The target is PqqD, a bacterial peptide chaperone in the biosynthesis of pyrroloquinoline quinone.

Target sequence: MSPASAAAVPRVAPKARLQWDDVRNRHVLLYPEGLVILNHTGAEILGVCDGVRSLAEIVATLEQRYGASGLEPDVCALLDGLAAKGLVLYGP

The starting design is a helical minibinder of 67 residues: NNLRLLMIYIMQEVYKRLGKKADKKRDEKVIREAAAAGSVEEILRVFRKYLSKDEFEVAKELLLQNV

Here is the predicted structure of the unmutated complex.
């Protein structure tokens, strides 16, 4: 999978869903073959991946939320890792 | 699971819970060193190096909830 572009529109793949796991007390990205355990910020990133916002818009949202700059590499690292597993899709 | 963004979140939450003002220069060092750590133990050593006792206890709690 190529690195995401700023215009790409990420979303959680149809086979996966983001949910809270009461047993683990963690956010998880659940799919048929298993799950990915998420930390707080990983869950927040995926929570704004709605299939409408571009990567640039997602990064801007998170930079505003955290009062920080230069978050694109951090966001891309998570999304590209999940995309390599087929758990995140980039459109159009 | 991006460690750098998690450290940013933890420091913001520490200040929020304790009603303290952020120390931006200290925070940059904490975030940089903790994000480069290879283990929870190393992250905790970074927290001990820079944080006061009350800040450390909050940061440790938040870290352990996320590892």
């Amino acid at each position: 999978m190529s690195p995401a572009s700023a215009a790409a529109v990420p979303r959680v793949a149809p086979k996966a869903r983001l949910q809270w796991d009461d047993v683990r007390n963690r956010h998880v990205l659940l799919y048929p073959e298993g799950l990915v355990i998420l930390n707080h910020t990983g869950a927040e990133i995926l929570g704004v991946c709605d299939g409408v916002r571009s990567l640039a818009e997602i990064v801007a949202t998170l930079e505003q939320r955290y009062g920080a700059s230069g978050l694109e590499p951090d966001v891309c690292a998570l999304l590209d890792g999940l995309a390599a597993k087929g758990l995140v899709l980039y459109g159009p | 699971n991006n460690l750098r963004l998690l450290m940013i979140y933890i420091m913001q939450e520490v200040y929020k819970r304790l009603g303290k003002k952020a120390d931006k220069k200290r925070d940059e060092k904490v975030i940089r060193e903790a994000a480069a750590a290879g283990s929870v133990e190393e992250i905790l050593r970074v927290f001990r190096k820079y944080l006061s006792k009350d800040e450390f206890e909050v940061a440790k709690e938040l870290l352990l909830q996320n590892v």

The site on the target is mostly helical. Thr41, Ile45, Tyr66 and Leu71 form a largely nonpolar patch, with the polar Arg26, Asn39, His40 and Asp74 nearby. The binder lays its first helix across the patch, while its C-terminal end reaches Arg26, Asn39 and His40.

Every structure and every verdict on binding here comes from computation, with no experimental measurement behind it. Each variant is made from, and compared with, the baseline, meaning the best design so far.

## Variant 1: R32K

R32K leaves predicted binding about where it was. Position 32 lies in the binder's second helix, and neither arginine nor lysine keeps up a contact with the target. The swap also preserves the positive charge. The starting design remains the baseline.

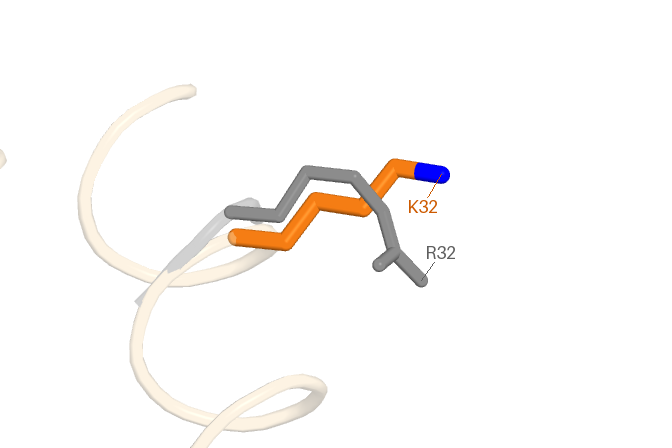
R32K, with the old side chain in gray and the new in orange; target residues, blue in close-ups, are too distant to appear here. These views use one predicted model apiece and draw its polar contacts as dashes; a bond that most other predictions lack is treated as absent in the text.

## Variant 2: N66W

N66W makes a far poorer predicted binder and is dropped. In the binder's fourth helix, Asn66 rests against target Asn39, hydrogen-bonds to the backbone of His40, and uses its own backbone to bond to Arg26. With tryptophan, no reliable bound arrangement emerges. The large ring probably cannot fit where a small amide sits among polar partners.

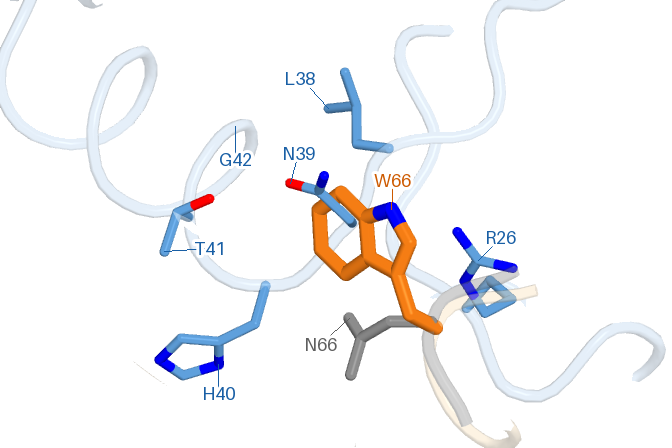
N66W, laid onto the baseline's pose, beside target Arg26, Asn39 and His40.

## Variant 3: Y9T

With Y9T, the design is a much poorer predicted binder. Tyr9, in the binder's first helix, lies against target His40, Thr41 and Tyr66, whereas the threonine variant cannot be placed with confidence. A short, branched side chain presumably cannot span the surface that the aromatic ring covers. Tyr9 stays.

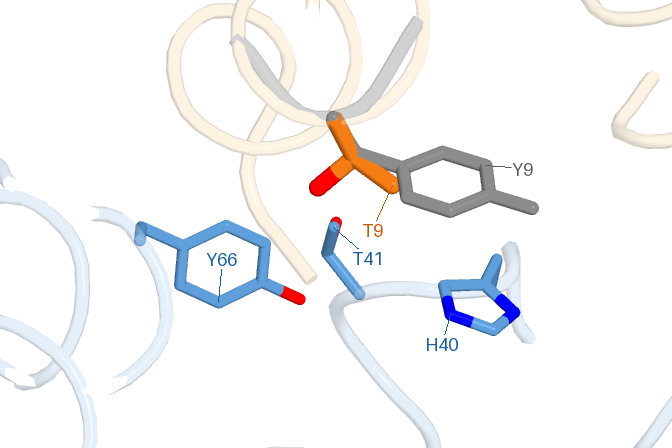
Y9T, overlaid on the baseline's pose, with target His40, Thr41 and Tyr66.

## Variant 4: L6K

L6K gives a far poorer predicted binder, so leucine is retained. Leu6 of the first helix touches target Asn39, and with lysine the binder's placement becomes uncertain. One plausible reason is the cost of partly burying a charged group without an acidic partner.

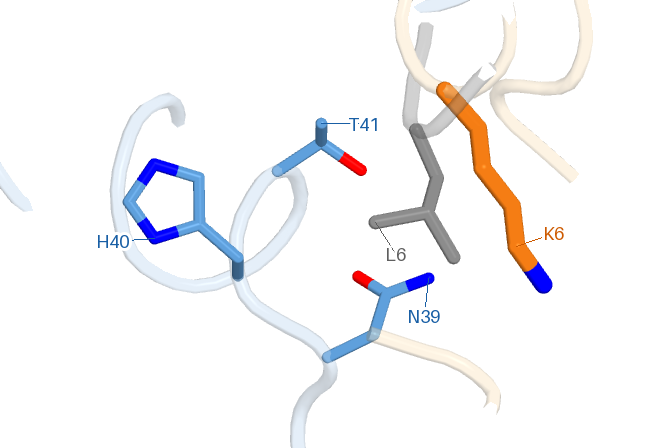
L6K beside target Asn39, His40 and Thr41.

## Variant 5: M7I and Y15N

Together, M7I and Y15N produce a better predicted binder. Both positions are in the first helix, and neither has a lasting target contact before or after, so the contacts do not explain the gain. Neither change can be credited alone, and both enter the baseline.

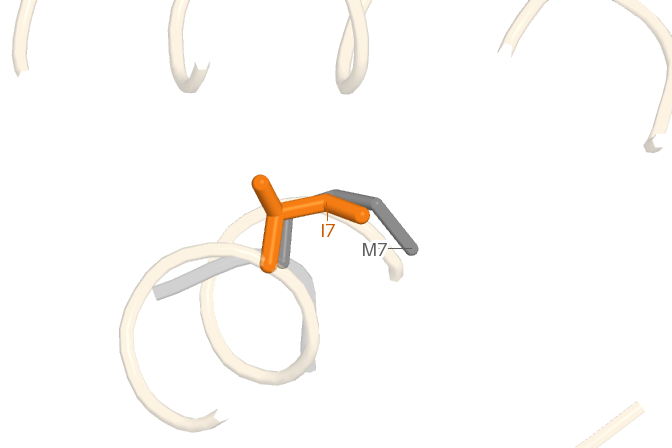
M7I, with no target residue near enough to draw.

## Variant 6: I8F

The I8F variant is a much poorer predicted binder and is set aside. Ile8 in the first helix leans on target Tyr66, but phenylalanine leaves the complex without a dependable model. Both side chains are hydrophobic, which suggests that the trouble lies in the size or shape of the rigid ring.

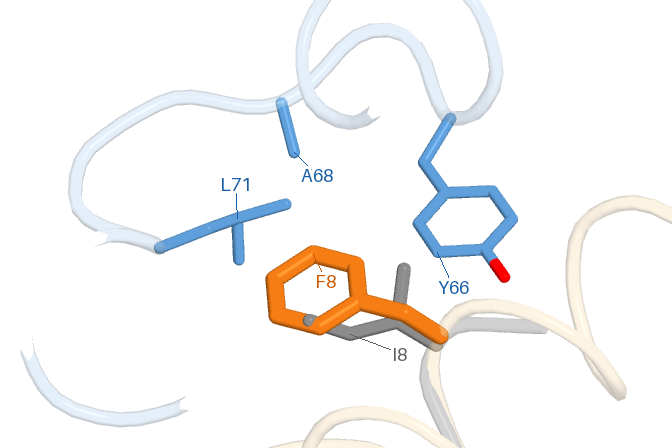
I8F near target Tyr66, Ala68 and Leu71.

## Variant 7: L5E and N66W

Combining L5E with N66W yields a far poorer predicted binder. Binder Leu5 sits against target Thr41, Ile45, Tyr66 and Leu71, while binder Asn66 meets Arg26, Asn39 and His40. After the changes, no bound position can be trusted.

Glutamate is chemically ill suited to a nonpolar patch. However, N66W already causes a large loss by itself, so this variant cannot tell us what L5E costs. Neither change is kept.

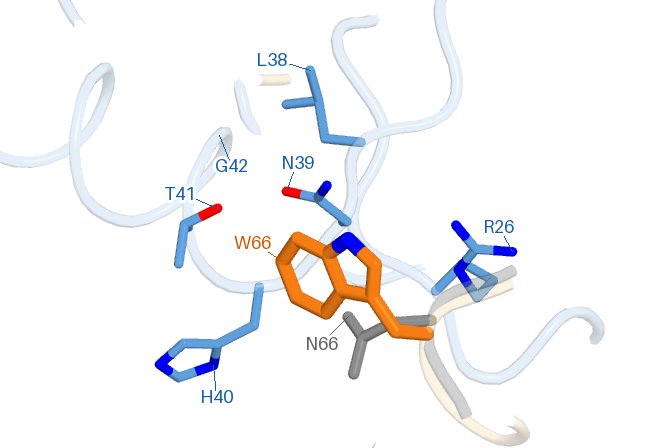
N66W, placed on the baseline's pose, with target Arg26 and Leu38 through Gly42.

## Variant 8: L3S

L3S makes the design a better predicted binder and is carried forward. Leu3, in the loop before the first helix, has no steady partner on the target, whereas Ser3 hydrogen-bonds through its backbone to target Asp74.

Its neighbors adjust too. Binder Arg4 gains hydrogen bonds to the backbone of target Ser69 and Gly70, plus one from its own backbone to Asp74. Binder Asn1 gives up its bonds to the backbone of target Ile37 and Asn39 and its contact with Leu38.

Serine often caps the start of a helix, where exposed backbone NH groups suit a nearby carboxylate. It may therefore help settle this end of the helix against Asp74.

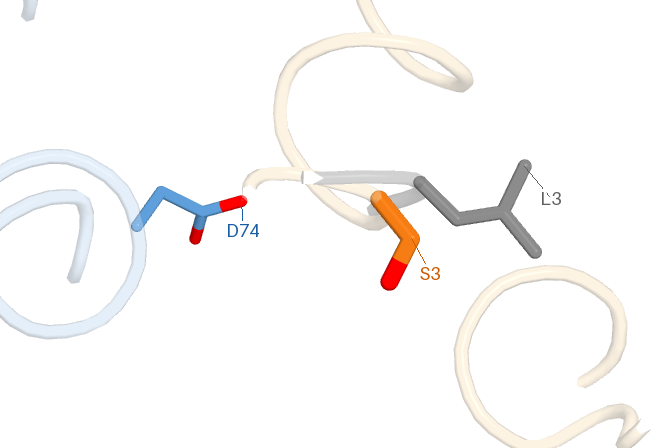
L3S next to target Asp74.

## Variant 9: L6W

L6W gives neither a better nor a poorer predicted binder. In the current baseline, Leu6 only grazes target Asn39 and Thr41. Tryptophan settles against Asn39, but binder Asn66 loses its bond to the backbone of target His40, and the two effects may cancel. Taken with L6K, this suggests that the position tolerates bulk more readily than positive charge. Leu6 remains.

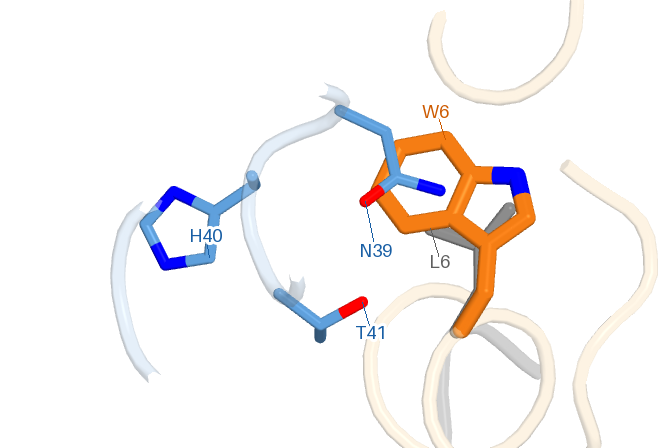
L6W with target Asn39, His40 and Thr41.

## Variant 10: N2E and Q12R

The pair N2E and Q12R makes a poorer predicted binder and is not adopted. Binder Asn2 at this stage hydrogen-bonds to target Asn39 and Thr41 and touches Asp74, while glutamate contacts only Leu78. At binder position 12, glutamine's bond to the backbone of target Tyr66 gives way to arginine's bond to the backbone of Arg65, with packing against both residues.

Binder Arg4 also trades the three hydrogen bonds it gained with L3S for a salt bridge to target Asp74. That network may be worth more than the salt bridge, although the effects of the two changes cannot be separated.

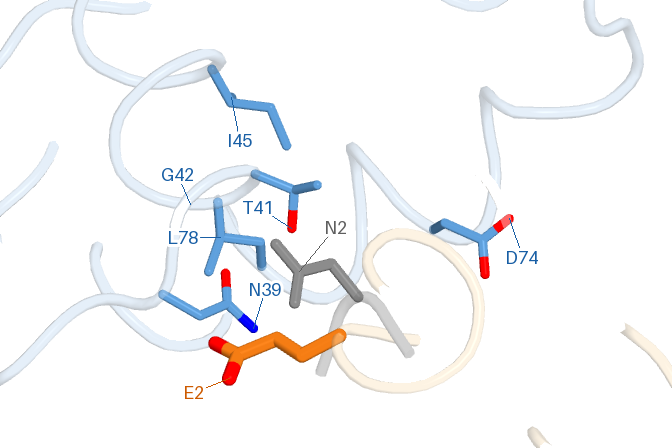
N2E among target residues including Asn39, Thr41, Asp74 and Leu78.

## Variant 11: N2M and R4Y

With N2M and R4Y, the result is a poorer predicted binder, and the baseline stands. Methionine keeps none of Asn2's contacts with target Asn39, Thr41 and Asp74. Binder Tyr4 retains the backbone bond to Asp74 and rests on target Leu71, but lacks arginine's bonds to Ser69 and Gly70. The added packing apparently fails to repay the lost polar contacts, though either change could be responsible.

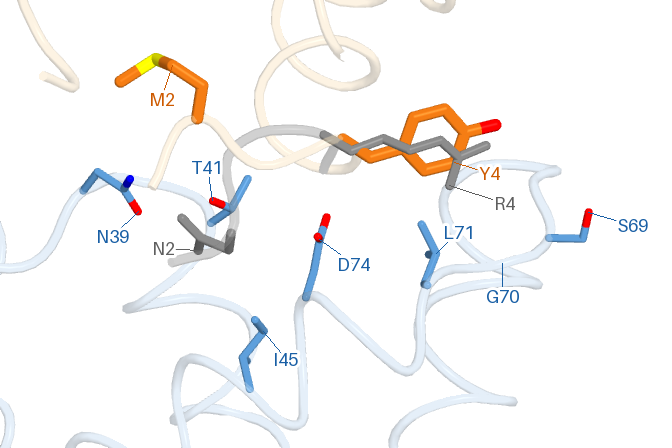
R4Y and N2M with target residues including Asn39, Thr41, Ser69, Gly70, Leu71 and Asp74.

## Variant 12: V67I

V67I is an essentially equal predicted binder. The binder's terminal Val67 has no persistent target contact in this baseline, while isoleucine makes a backbone hydrogen bond to target Arg26. Such a bond may be worth little at a chain end, which is often mobile. Valine stays.

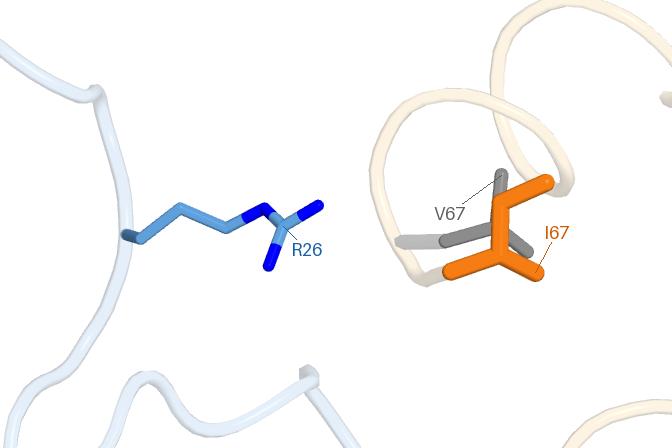
V67I near target Arg26.

## Variant 13: R4E and Q12Y

R4E with Q12Y results in a poorer predicted binder. Binder Glu4 keeps the backbone bond to target Asp74, but loses the bonds to Ser69 and Gly70 and brings a like charge close to Asp74. Binder Tyr12 lies against target Tyr66 without glutamine's hydrogen bond to its backbone. Repulsion and lost bonds are both plausible causes, and both changes are discarded.

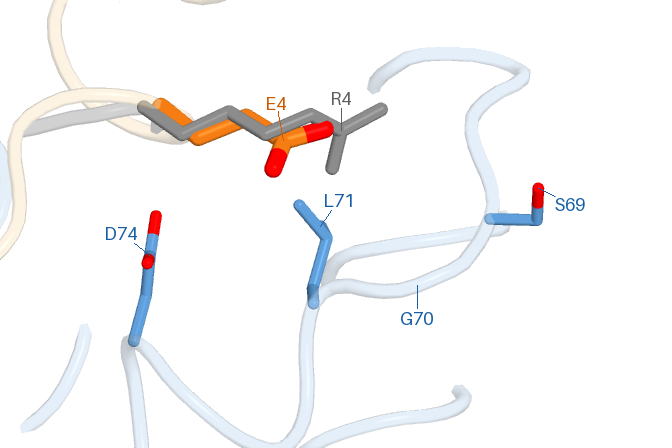
R4E beside target Ser69, Gly70, Leu71 and Asp74.

## Variant 14: L5F

L5F produces a better predicted binder and joins the baseline. Like leucine, Phe5 contacts target Thr41, Ile45, Tyr66, Leu71 and Asp74 and bonds to Asp74 through its backbone, but it also reaches Leu62. Meanwhile, binder Leu6 takes over from Tyr9 in packing against target Thr41.

The larger ring probably fills the nonpolar patch more completely. Compare I8F: the same side chain, one helical turn away, has the opposite effect.

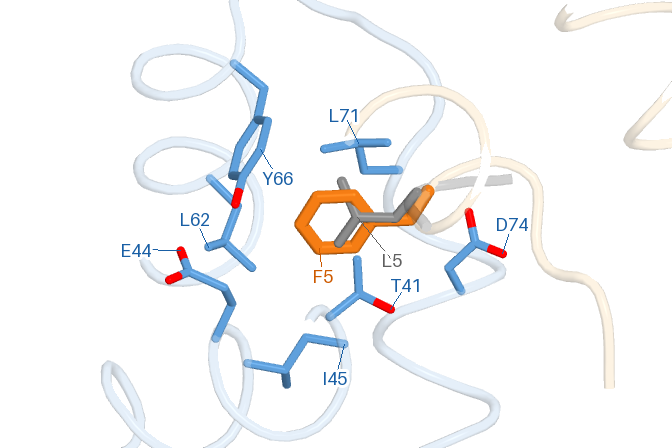
L5F among target residues including Thr41, Ile45, Leu62, Tyr66 and Leu71.

## Variant 15: R48K

Predicted binding is practically unchanged by R48K. This position in the binder's third helix makes no sustained target contact with either side chain, and the charge is conserved. The baseline keeps arginine.

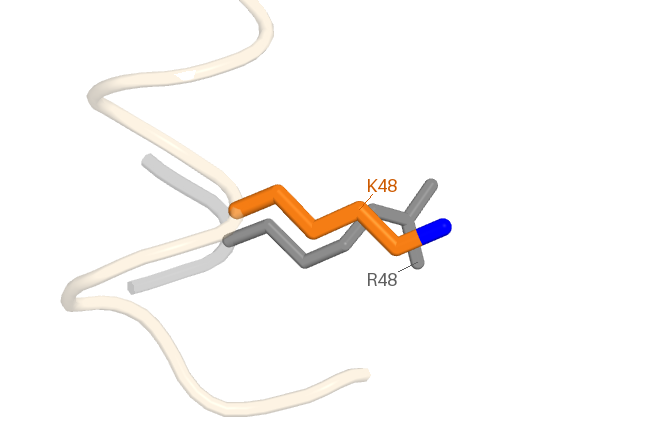
R48K, with no target residue within drawing range.

## Variant 16: I8M and Q12A

I8M and Q12A together make a far poorer predicted binder, and neither is kept. Binder Ile8 only brushes target Tyr66, Ala68 and Leu71 in this baseline, whereas methionine presses against all three. Binder Tyr9 also regains its contact with target Thr41. Binder Ala12 touches Tyr66 but cannot make glutamine's hydrogen bond to its backbone.

The lost bond may matter, or methionine may crowd position 8, as phenylalanine perhaps does. The pair leaves this open, but shows that more packing need not improve a prediction.

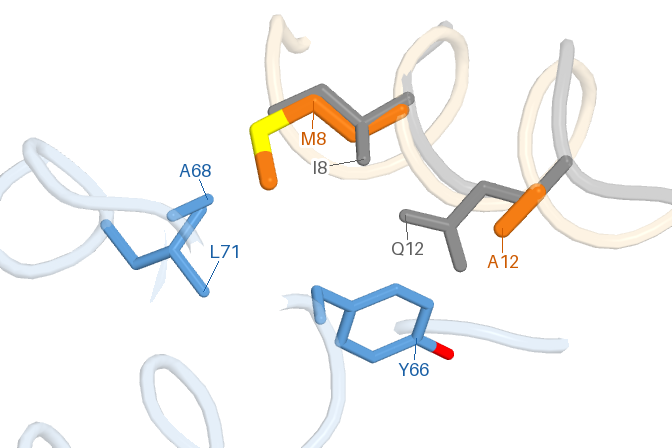
I8M and Q12A with target Tyr66, Ala68 and Leu71.

## The resulting design

The best design is variant 14, which carries L3S, L5F, M7I and Y15N. It is a far better predicted binder than the starting design, and its interface is modelled with confidence.

Final sequence: NNSRFLIIYIMQEVNKRLGKKADKKRDEKVIREAAAAGSVEEILRVFRKYLSKDEFEVAKELLLQNV

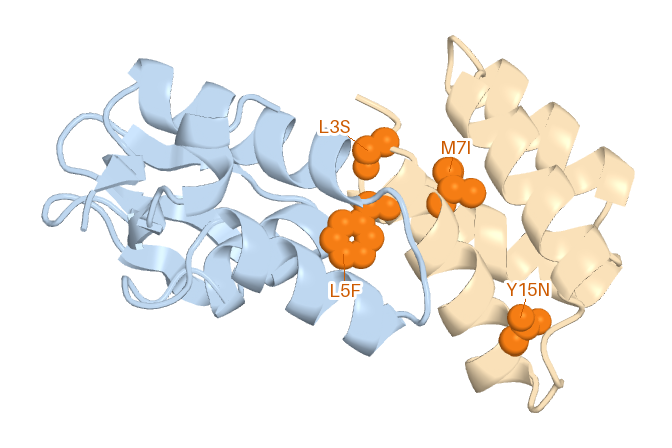
The whole final complex, with the target in pale blue, the binder in pale orange and the side chains that differ from the start as orange spheres.

## What this target wants

The predictions favor an interface carried by the binder's first helix. At its center is a large hydrophobic side chain at position 5, with phenylalanine preferred to leucine against target Ile45, Leu62, Tyr66 and Leu71. Beside it, the binder does best with aromatic Tyr9, a nonpolar residue at position 6 and isoleucine at position 8.

Around this core, the predictions favor hydrogen bonds involving backbone groups. Binder Ser3 appears to help present the start of the helix to target Asp74, while Arg4 reaches target Ser69 and Gly70, and Gln12 reaches target Tyr66. The case for Arg4 and Gln12, as for keeping Asn2, rests on paired changes. In the binder's fourth helix, the small polar Asn66 suits target Asn39 and His40, and the backbone of Gln65 bonds to target Arg26.

The clearest things to avoid in the binder are lysine at position 6, phenylalanine at 8, shrinking Tyr9 to threonine, and tryptophan at 66. Less certainly, the predictions also disfavor acidic residues at positions 2, 4 and 5, near target Asp74, and giving up the hydrogen bonds at positions 4 and 12 for extra packing.